Q: The target is the protocatechuate 3,4-dioxygenase beta subunit from Tropicimonas: MSGTRVDRGRRRLALGAPALLLGATVSGPVSALTTTPKQSEGPFYPRNIPSDSDADLTVFNNKRAPGEVIEMVGRLFTTKGQLLPGGRIEIWHCDVNGVYAHVGRNTPPGFQGFGAVRTDSSGAYRFRTTLPGIYPGRTRHIHVKVRGANGAALTTQMYFPGEPGNERDGLLRRARNPAALIARNEPGPPPRYVFDIVLG
The starting binder is an antibody Fv: VH: EVKLVESGGGLVQPGGSLRLSCATSGFTFSEYYMAWVRQPPGKALEWLAFIFTKAYESTTDYSASVKGRFTISRDNSQSILYLQMNTLRAEDSATYYCARLNPELGAFDYWGQGTLVTVSA VL: QVLMTQTPLSLPVSLGDQASISCRSSQSLLYSGTNIYLEWYLQKPGQSPKLLIYKVSNRASGVPDRFSGSGSGTDFTLKISRVEAEDLGVYYCFQILLMPFTFGGGTKLEIK

Backbone model:
């Protein structure tokens, strides 16, 4: 059974269709944002956080990671749409071969595998990383752990749009709102994946 | 040394139930994905079920042929994989193997020797 | 579901011959930014399956270099450069990328 938030009142409807965005230009009832679903941490969260855990995962020990470079970006919100500056966002994911760096396994020397960043004054975060490979049993994904400055916490996973495995991944399928875990792709060099996070 | 040993096979009537066990040793069981694969006599291998690690809450997936009738589970404290087989049919007669997924290879690197299940009236 | 079709179903050989076994998937196993999860297993008479090749072309530990795998997309091949008696048995291809995971129907390698 996938984890659900224990807060009983989540079924309160955010009625209406206005784009719930930041700022005071929206009049009338504003739809509450639904919290980002939690997901299990999995087995690969680092036991010891590396001292060089910056937001650029494409370079480690002065070597570049193999694989396609991507950006992961987004904003951190409350359910009321308030921006959350100063939150800590951590990500970890496998390399192109489906292998995680920090669990004593062989990965390419430049593959960092874990990164962390704080949200800025607009609640925004950014990572530069490589596109994760796929390993059996899971669709393509990035693990995410969040601690808001307001004390709220979330462990979850970001998924990629258009992946053939998304319809059969047992963790994604069991999420309360799977679509909320699938990033929006913005083309470019590098491709950008937008993942907004709503803490309860 | 990695070992996988299946047990619990035997003769059972149609509609009956049977529970297979796979005792494991030589590795940290809770950190590995595990699977059941069967082979009817003289026929091809068929993947049946997959169970994730403890850290993924031991999430499961099944082939269509057994979904709803078979349940894969694991006891991480005893390092045993299980297959509960209910509503057995003649076409379920097969040798049943457990297998360990090696995550670096993305492949089943160790298999048990198999246990025979025969479903007949 | 991804269907895996092996040919031939039976492959009689003389010792020392080259053997070639084909595996075709019903949809592409090639995806950007990841490995192709196509594998080969050998089941010798009376034994459980053993891993030969993973990720199309990588030999498992202890597998002789006379075994080679190749292919991409939907078409994959296992070759044995010089068949030895210990190579006899049934060969299965297997895809472990798209659930449900699927084996091919098997190819029996046997002595003429």
């Amino acid at each position: 059974m996938s984890g659900t938030r224990v807060d009983r009142g989540r079924r309160r409807l955010a009625l209406g269709a206005p784009a719930l965005l930041l700022g005071a230009t929206v009049s009338g009832p504003v739809s509450a944002l639904t919290t980002t679903p939690k997901q299990s941490e999995g087995p690969f969260y680092p036991r010891n956080i590396p001292s060089d855990s910056d937001a650029d995962l494409t370079v480690f020990n002065n070597k570049r990671a193999p694989g396609e470079v991507i950006e992961m970006v987004g904003r951190l919100f409350t359910t009321k749409g308030q921006l959350l500056p100063g939150g800590r966002i951590e990500i970890w994911h496998c390399d192109v071969n489906g292998v995680y760096a920090h669990v004593g396994r062989n990965t390419p020397p430049g593959f960092q595998g874990f990164g962390a960043v704080r949200t800025d004054s607009s609640g925004a975060y950014r990572f530069r990383t490589t596109l994760p490979g796929i390993y059996p049993g899971r669709t393509r994904h990035i693990h995410v752990k969040v601690r808001g400055a307001n004390g709220a916490a979330l462990t979850t996973q970001m998924y990629f749009p258009g992946e053939p495995g998304n319809e059969r991944d047992g963790l994604l399928r069991r999420a309360r709102n799977p679509a909320a875990l699938i990033a929006r792709n913005e083309p470019g060099p590098p491709p950008r994946y937008v993942f907004d996070i709503v803490l309860g | 040394e990695v070992k996988l040993v299946e047990s619990g096979g035997g003769l059972v009537q149609p509609g009956g139930s049977l529970r297979l066990s796979c005792a494991t040793s030589g590795f940290t069981f809770s950190e590995y994905y595990m699977a059941w694969v069967r082979q009817p006599p003289g026929k091809a291998l068929e993947w049946l079920a997959f169970i994730f690690t403890k850290a993924y809450e031991s999430t499961t997936d099944y082939s269509a042929s057994v979904k709803g009738r078979f349940t894969i589970s694991r006891d991480n404290s005893q390092s045993i994989l299980y297959l509960q087989m209910n509503t057995l049919r003649a076409e379920d007669s097969a040798t049943y193997y457990c297998a360990r997924l090696n995550p670096e290879l993305g492949a089943f690197d160790y298999w048990g020797q198999g246990t025979l299940v025969t479903v007949s009236a | 579901q991804v269907l895996m079709t092996q040919t031939p179903l039976s492959l009689p050989v003389s010792l020392g011959d080259q053997a070639s076994i084909s595996c075709r998937s019903s949809q592409s196993l090639l995806y950007s930014g990841t490995n192709i999860y196509l594998e080969w297993y050998l089941q010798k008479p009376g034994q459980s399956p053993k891993l030969l090749i993973y990720k199309v072309s990588n030999r498992a530990s202890g597998v002789p270099d006379r075994f080679s795998g190749s292919g991409s997309g939907t078409d994959f091949t296992l070759k044995i450069s010089r068949v030895e008696a210990e190579d006899l048995g049934v060969y299965y291809c297997f895809q472990i990328l798209l659930m449900p995971f699927t084996f091919g129907g098997g190819t029996k390698l046997e002595i003429k």
Where do they meet?

A: Mostly on target loops, around Ser40–Pro43 and Gly133–Arg140, and at helical Leu171. H: and L: mark the heavy and light chains, each numbered sequentially; unprefixed residues are the target's. All structures here are modeled, so every binding effect is a prediction, not a measurement.

Q: If we make H:p.Glu57Asp + L:p.Leu97Gln, do we lose predicted affinity?

A: No, we gain it, and this becomes the best design so far. The shorter H:Asp57 in CDR-H2 only grazes Ser40, while L:Gln97 in CDR-L3 rests on Ile134 as leucine does. Neither contact explains the gain, though L:Tyr37 adds a hydrogen bond to Asn97's backbone.

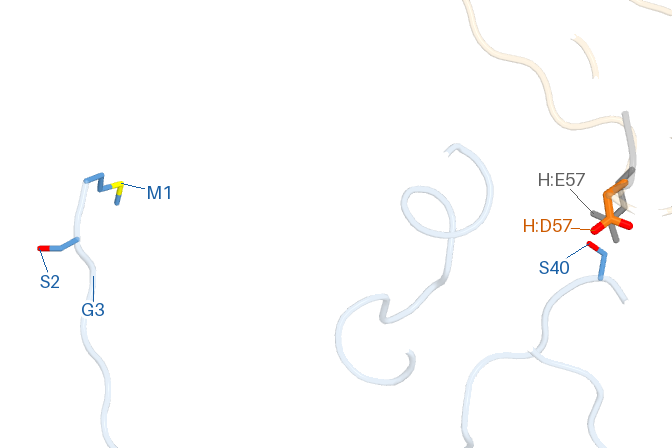
H:p.Glu57Asp near Ser40, with the old side chain gray, the new one orange and target residues blue. Each close-up shows one of several predicted models, with close polar atoms joined by dashes; only those that persist from model to model count as bonds in the text.

Q: Is that design a worse binder after H:p.Phe50Tyr + H:p.Ala55Gly + H:p.Pro103Tyr?

A: No, it is predicted to bind better, so all three carry forward. In CDR-H3, where proline makes no steady contact, H:Tyr103 reaches Phe44, Val99, Tyr100 and Tyr135 and hydrogen-bonds to Tyr100's backbone. H:Tyr50 adds a bond to Pro136's backbone, and H:Gly55 keeps the backbone bond with Gly42. The new aromatic packing plausibly helps, but no mutation is isolated.

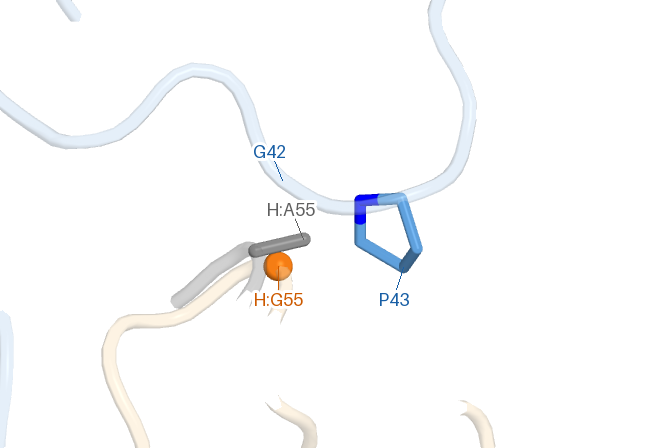
H:p.Ala55Gly beside Gly42 and Pro43.

Q: Would swapping the best design so far for H:p.Tyr56Arg + H:p.Tyr103Ser + L:p.Tyr31Gln improve our hit?

A: No, a large predicted setback. H:Tyr56 in CDR-H2 nestles among Gly42, Pro43, Arg138, His143 and Leu171, hydrogen-bonding to Tyr135, Arg138 and His143; arginine holds none of these. H:Ser103 merely brushes Gly98, and L:Gln31 keeps Pro164 but loses Ile134. Removing three rings probably costs too much packing.

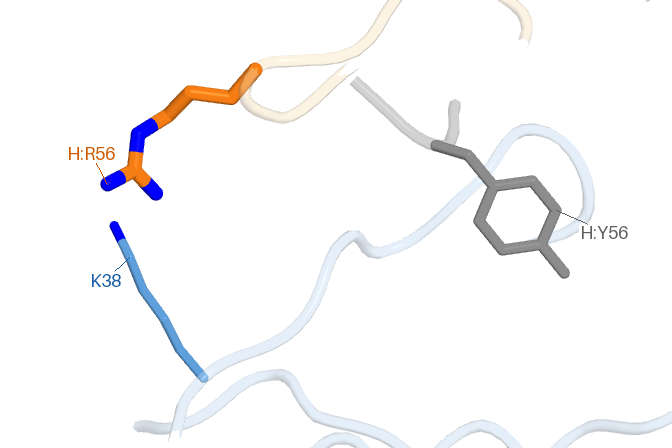
H:p.Tyr56Arg with Lys38, the old binder overlaid on the new pose.

Q: Would H:p.Asp57Ser + L:p.Gly33Gln + L:p.Met99Tyr hurt the binder's grip?

A: Yes, predicted binding weakens sharply. Yet L:Gln33 in CDR-L1 gains contacts with Glu68 and Leu131, L:Tyr99 adds packing against Arg168, and H:Ser57 still skims Ser40. The contacts don't explain it; perhaps the loop needs glycine's flexibility.

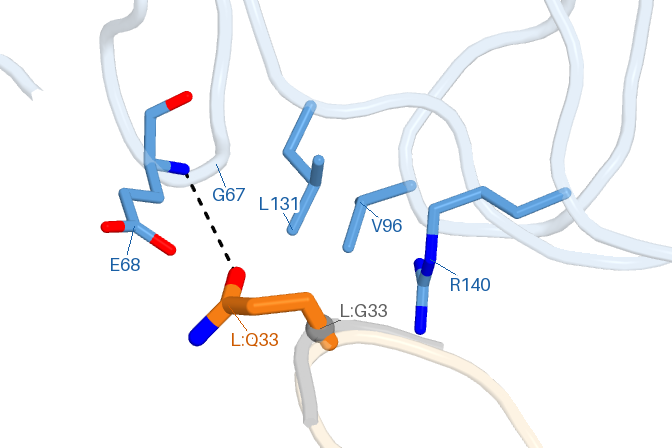
L:p.Gly33Gln among Glu68, Val96, Leu131 and Arg140.

Q: Gain, loss or no change from L:p.Ser32Arg + L:p.Asn35Ala + L:p.Met99Pro?

A: A predicted gain, making this the best design so far. L:Arg32 retains serine's backbone bond to Arg140, and its long, positive side chain adds a salt bridge with Glu68, packing on Leu131 and a hydrogen bond to Tyr193. L:Ala35 trades a bond to Asn97 for a backbone bond with Val96. L:Pro99, unable to donate a backbone hydrogen bond, leans on Arg168 instead, and H:Asp61 gains a salt bridge to that residue. The three mutations share the credit.

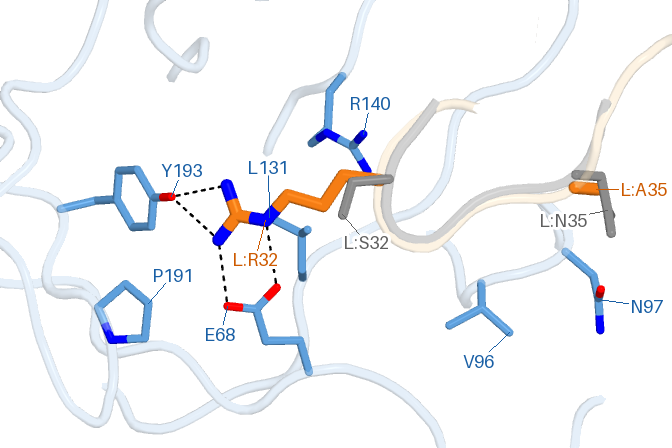
L:p.Ser32Arg + L:p.Asn35Ala near Glu68, Val96, Asn97, Leu131, Arg140 and Tyr193.

Q: Tell me if H:p.Tyr56Leu + H:p.Asp57Ser compromises binding.

A: Yes, predicted binding is compromised. H:Leu56 finds no steady contact, H:Ser57 makes only glancing ones, and H:Gly55 loses its bond with Gly42. Hydrophobicity alone seems no substitute for tyrosine's ring and hydroxyl.

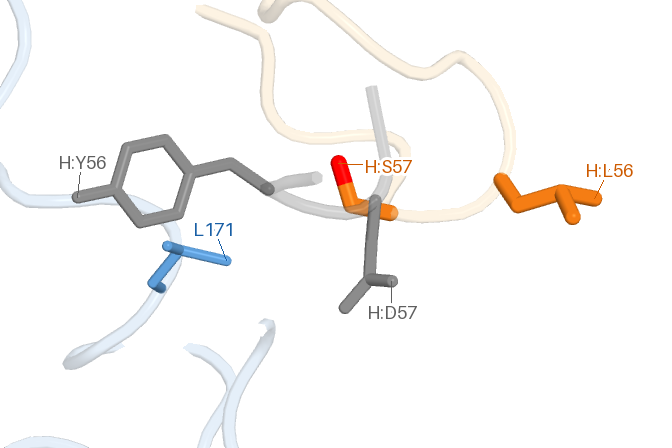
H:p.Tyr56Leu + H:p.Asp57Ser with Leu171, the old binder overlaid on the new pose.

Q: If we make H:p.Tyr56Met + L:p.Tyr31Glu + L:p.Tyr37Ile, do we lose affinity?

A: Yes, predicted affinity falls. H:Met56 reaches Pro43 and Arg138 but forms no hydrogen bonds. L:Glu31 gives up Ile134 and Pro164 and sits near Glu163, a likely repulsion. L:Ile37 preserves packing along Ile134–Pro136 but loses tyrosine's bonds to the Asn97 and Ile134 backbones.

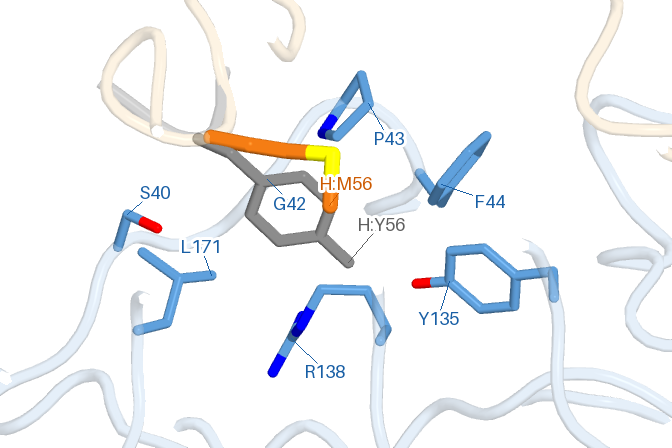
H:p.Tyr56Met among Pro43, Tyr135, Arg138 and Leu171.

Q: Is the best design so far a worse binder after H:p.Asp57Gln + L:p.Gly33Leu + L:p.Gln97Phe?

A: Yes, it is predicted to bind worse. H:Gln57 and L:Phe97 change little locally. L:Leu33 settles against Glu68 and Leu131, while L:Arg32 loses Leu131 and Tyr193. A side chain at L:33 may compete with its neighbor here, though that cannot explain the glutamine mutant, which has serine at L:32.

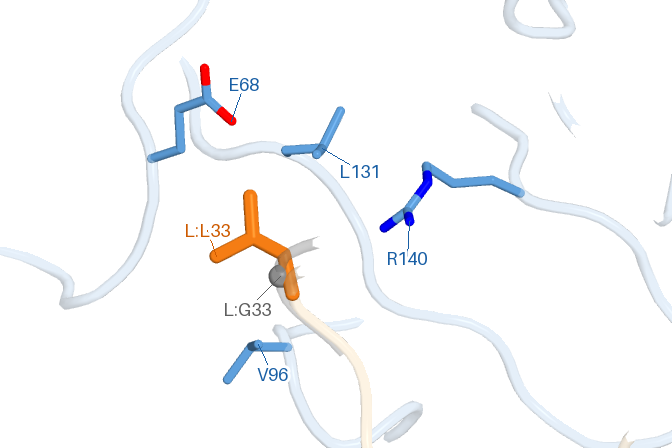
L:p.Gly33Leu among Glu68, Val96, Leu131 and Arg140.

Q: Would switching to H:p.Tyr50Phe + H:p.Tyr56Glu + H:p.Tyr103Trp improve our hit?

A: No, a predicted setback. H:Glu56 scarcely reaches Ser40 and Leu171 and forms no salt bridge with Arg138. H:Trp103 keeps Phe44 and Val99 and adds Arg105, but drops the Tyr100 bond. H:Phe50 adds Pro136 to its Gly137 contact. Losing H:Tyr56 is the likeliest cost.

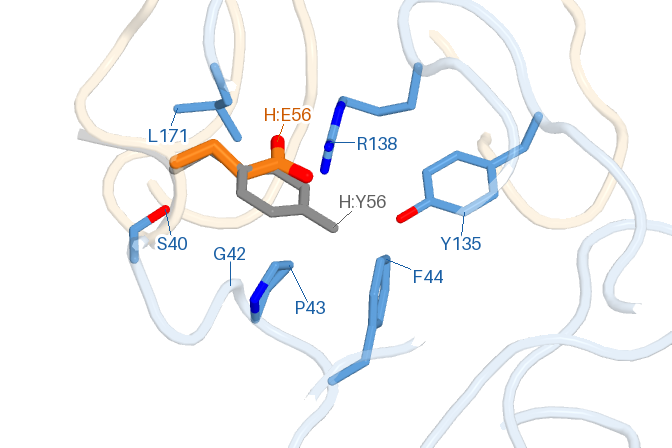
H:p.Tyr56Glu near Ser40, Pro43, Arg138 and Leu171.

Q: Would H:p.Thr59Tyr + H:p.Glu104Ile hurt the grip?

A: No, predicted binding holds steady, and the best design so far stays. H:Tyr59 extends threonine's packing on Gly170 and Leu171 to Arg174, and H:Ile104 contacts Val99 as glutamate does. The H:Asp61–Arg168 salt bridge disappears, possibly offsetting the added packing.

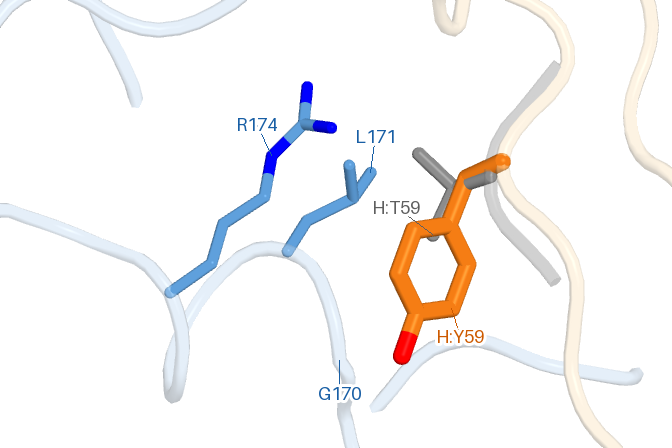
H:p.Thr59Tyr beside Gly170, Leu171 and Arg174.

Q: Gain, loss or no change from H:p.Asp57Asn + H:p.Thr59Asn + L:p.Pro99Lys?

A: A predicted loss. H:Asn57 remains peripheral, and H:Asn59 trades Gly170 for a hydrogen bond to Arg174. L:Lys99 hydrogen-bonds with Arg168 but brings positive charge beside it. The H:Asp61 salt bridge and H:Leu101's contact with Pro136 both go, though the cause of the loss is uncertain.

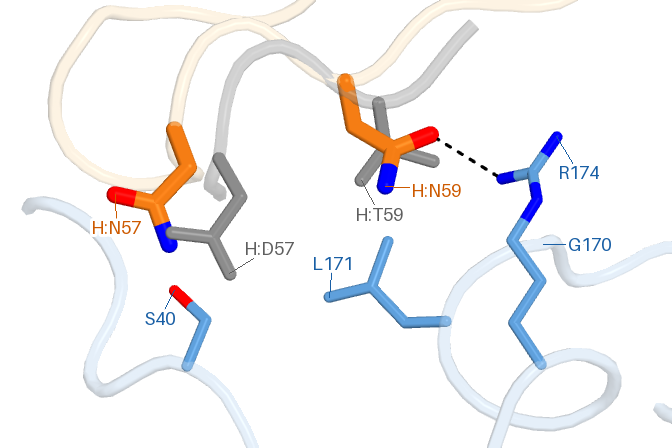
H:p.Thr59Asn + H:p.Asp57Asn near Ser40, Gly170, Leu171 and Arg174.

Q: Tell me if H:p.Phe52Ile + H:p.Tyr103Phe compromises binding.

A: Yes, in the prediction. H:Phe52 covers Gly137, Arg138 and Leu171, whereas isoleucine just brushes Leu171, and H:Tyr56 loses its Arg138 bond. H:Phe103 keeps only Phe44, losing Val99 and the hydroxyl that can bond to Tyr100. Either mutation could be responsible.

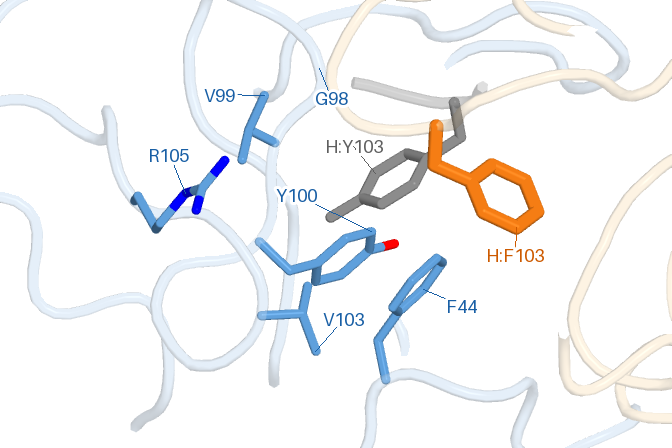
H:p.Tyr103Phe near Phe44, Val99 and Tyr100.

Q: If we make L:p.Tyr37His + L:p.Ile96Gln + L:p.Pro99Met, do we lose affinity?

A: No, predicted affinity is kept, but the mutant is not adopted. L:His37 loses the Asn97 bond yet preserves the Ile134 bond and packing along Ile134–Pro136. L:Gln96 still meets Pro136, and L:Met99 still meets Arg168. These similar contacts may explain the tolerance, even though H:Tyr103 loses its Tyr100 bond.

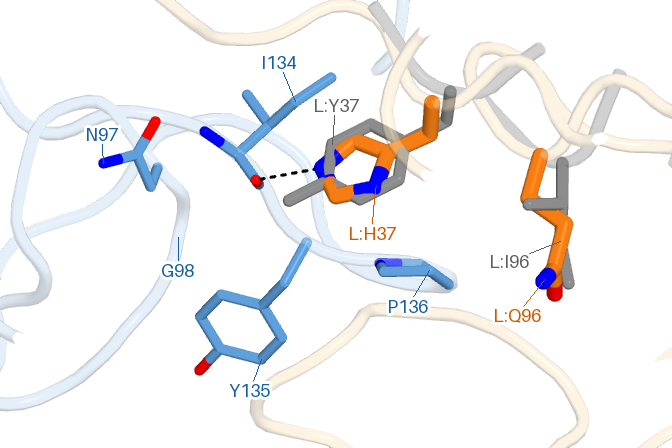
L:p.Tyr37His + L:p.Ile96Gln beside Asn97, Ile134, Tyr135 and Pro136.

Q: Is the best design so far a worse binder after L:p.Arg32Lys + L:p.Thr34Asn + L:p.Leu98Met?

A: Yes, it is predicted to bind worse. L:Lys32 keeps the Glu68 salt bridge but loses Leu131 and Tyr193, suggesting arginine offers more than charge. L:Asn34 matches threonine's contacts with Gly133 and Ile134, while L:Met98 lets go of Pro164, another possible cost.

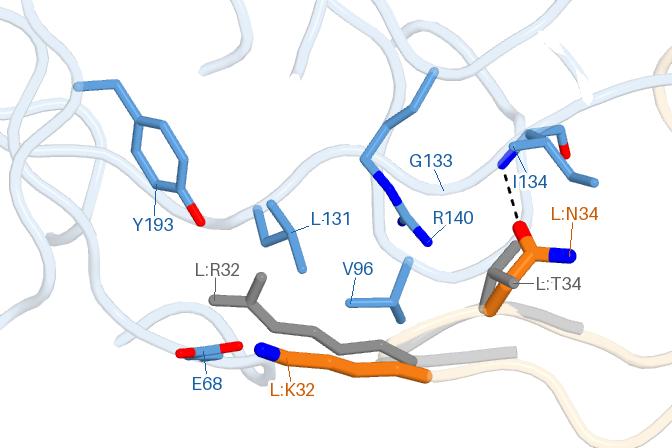
L:p.Arg32Lys + L:p.Thr34Asn near Glu68, Leu131, Gly133, Ile134 and Tyr193.

Q: Which design is best overall?

A: The one carrying H:p.Phe50Tyr + H:p.Ala55Gly + H:p.Glu57Asp + H:p.Pro103Tyr + L:p.Ser32Arg + L:p.Asn35Ala + L:p.Leu97Gln + L:p.Met99Pro. Its modeled interface is confident, and it is predicted to bind far better than the start.

Its sequence is: VH: EVKLVESGGGLVQPGGSLRLSCATSGFTFSEYYMAWVRQPPGKALEWLAYIFTKGYDSTTDYSASVKGRFTISRDNSQSILYLQMNTLRAEDSATYYCARLNYELGAFDYWGQGTLVTVSA VL: QVLMTQTPLSLPVSLGDQASISCRSSQSLLYRGTAIYLEWYLQKPGQSPKLLIYKVSNRASGVPDRFSGSGSGTDFTLKISRVEAEDLGVYYCFQIQLPPFTFGGGTKLEIK

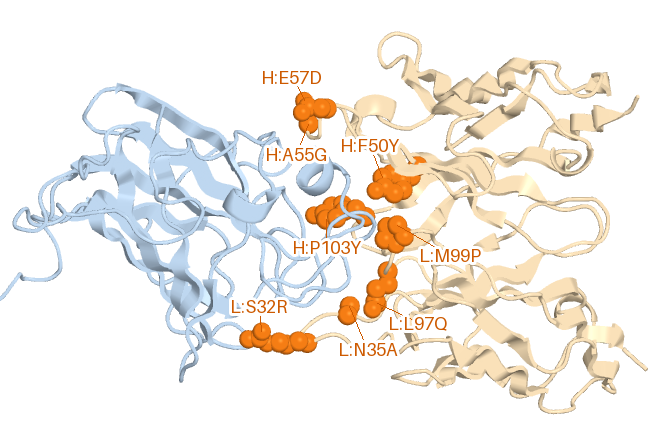
The final complex, target pale blue and binder pale orange, with side chains that differ from the start as orange spheres.

Q: What does this target want from a binder?

A: The predictions favor aromatic rings that can also hydrogen-bond: H:Tyr56 between Pro43 and Arg138, H:Tyr103 against Phe44 and Val99, and tyrosine or histidine at L:37 along Ile134–Pro136. They also favor H:Phe52 over Arg138 and Leu171, L:Tyr31 and L:Leu98 against Pro164, and L:Arg32 linking Glu68, Leu131 and Tyr193. H:59, H:104, L:96 and L:99 tolerate some variation.

They disfavor replacing H:Tyr56, adding a side chain at L:Gly33, and placing like charges beside Glu163 or Arg168. Every mutant replacing H:Asp57 also fares worse, despite its slight contact. Since mutations always come in groups, each of these preferences is an inference.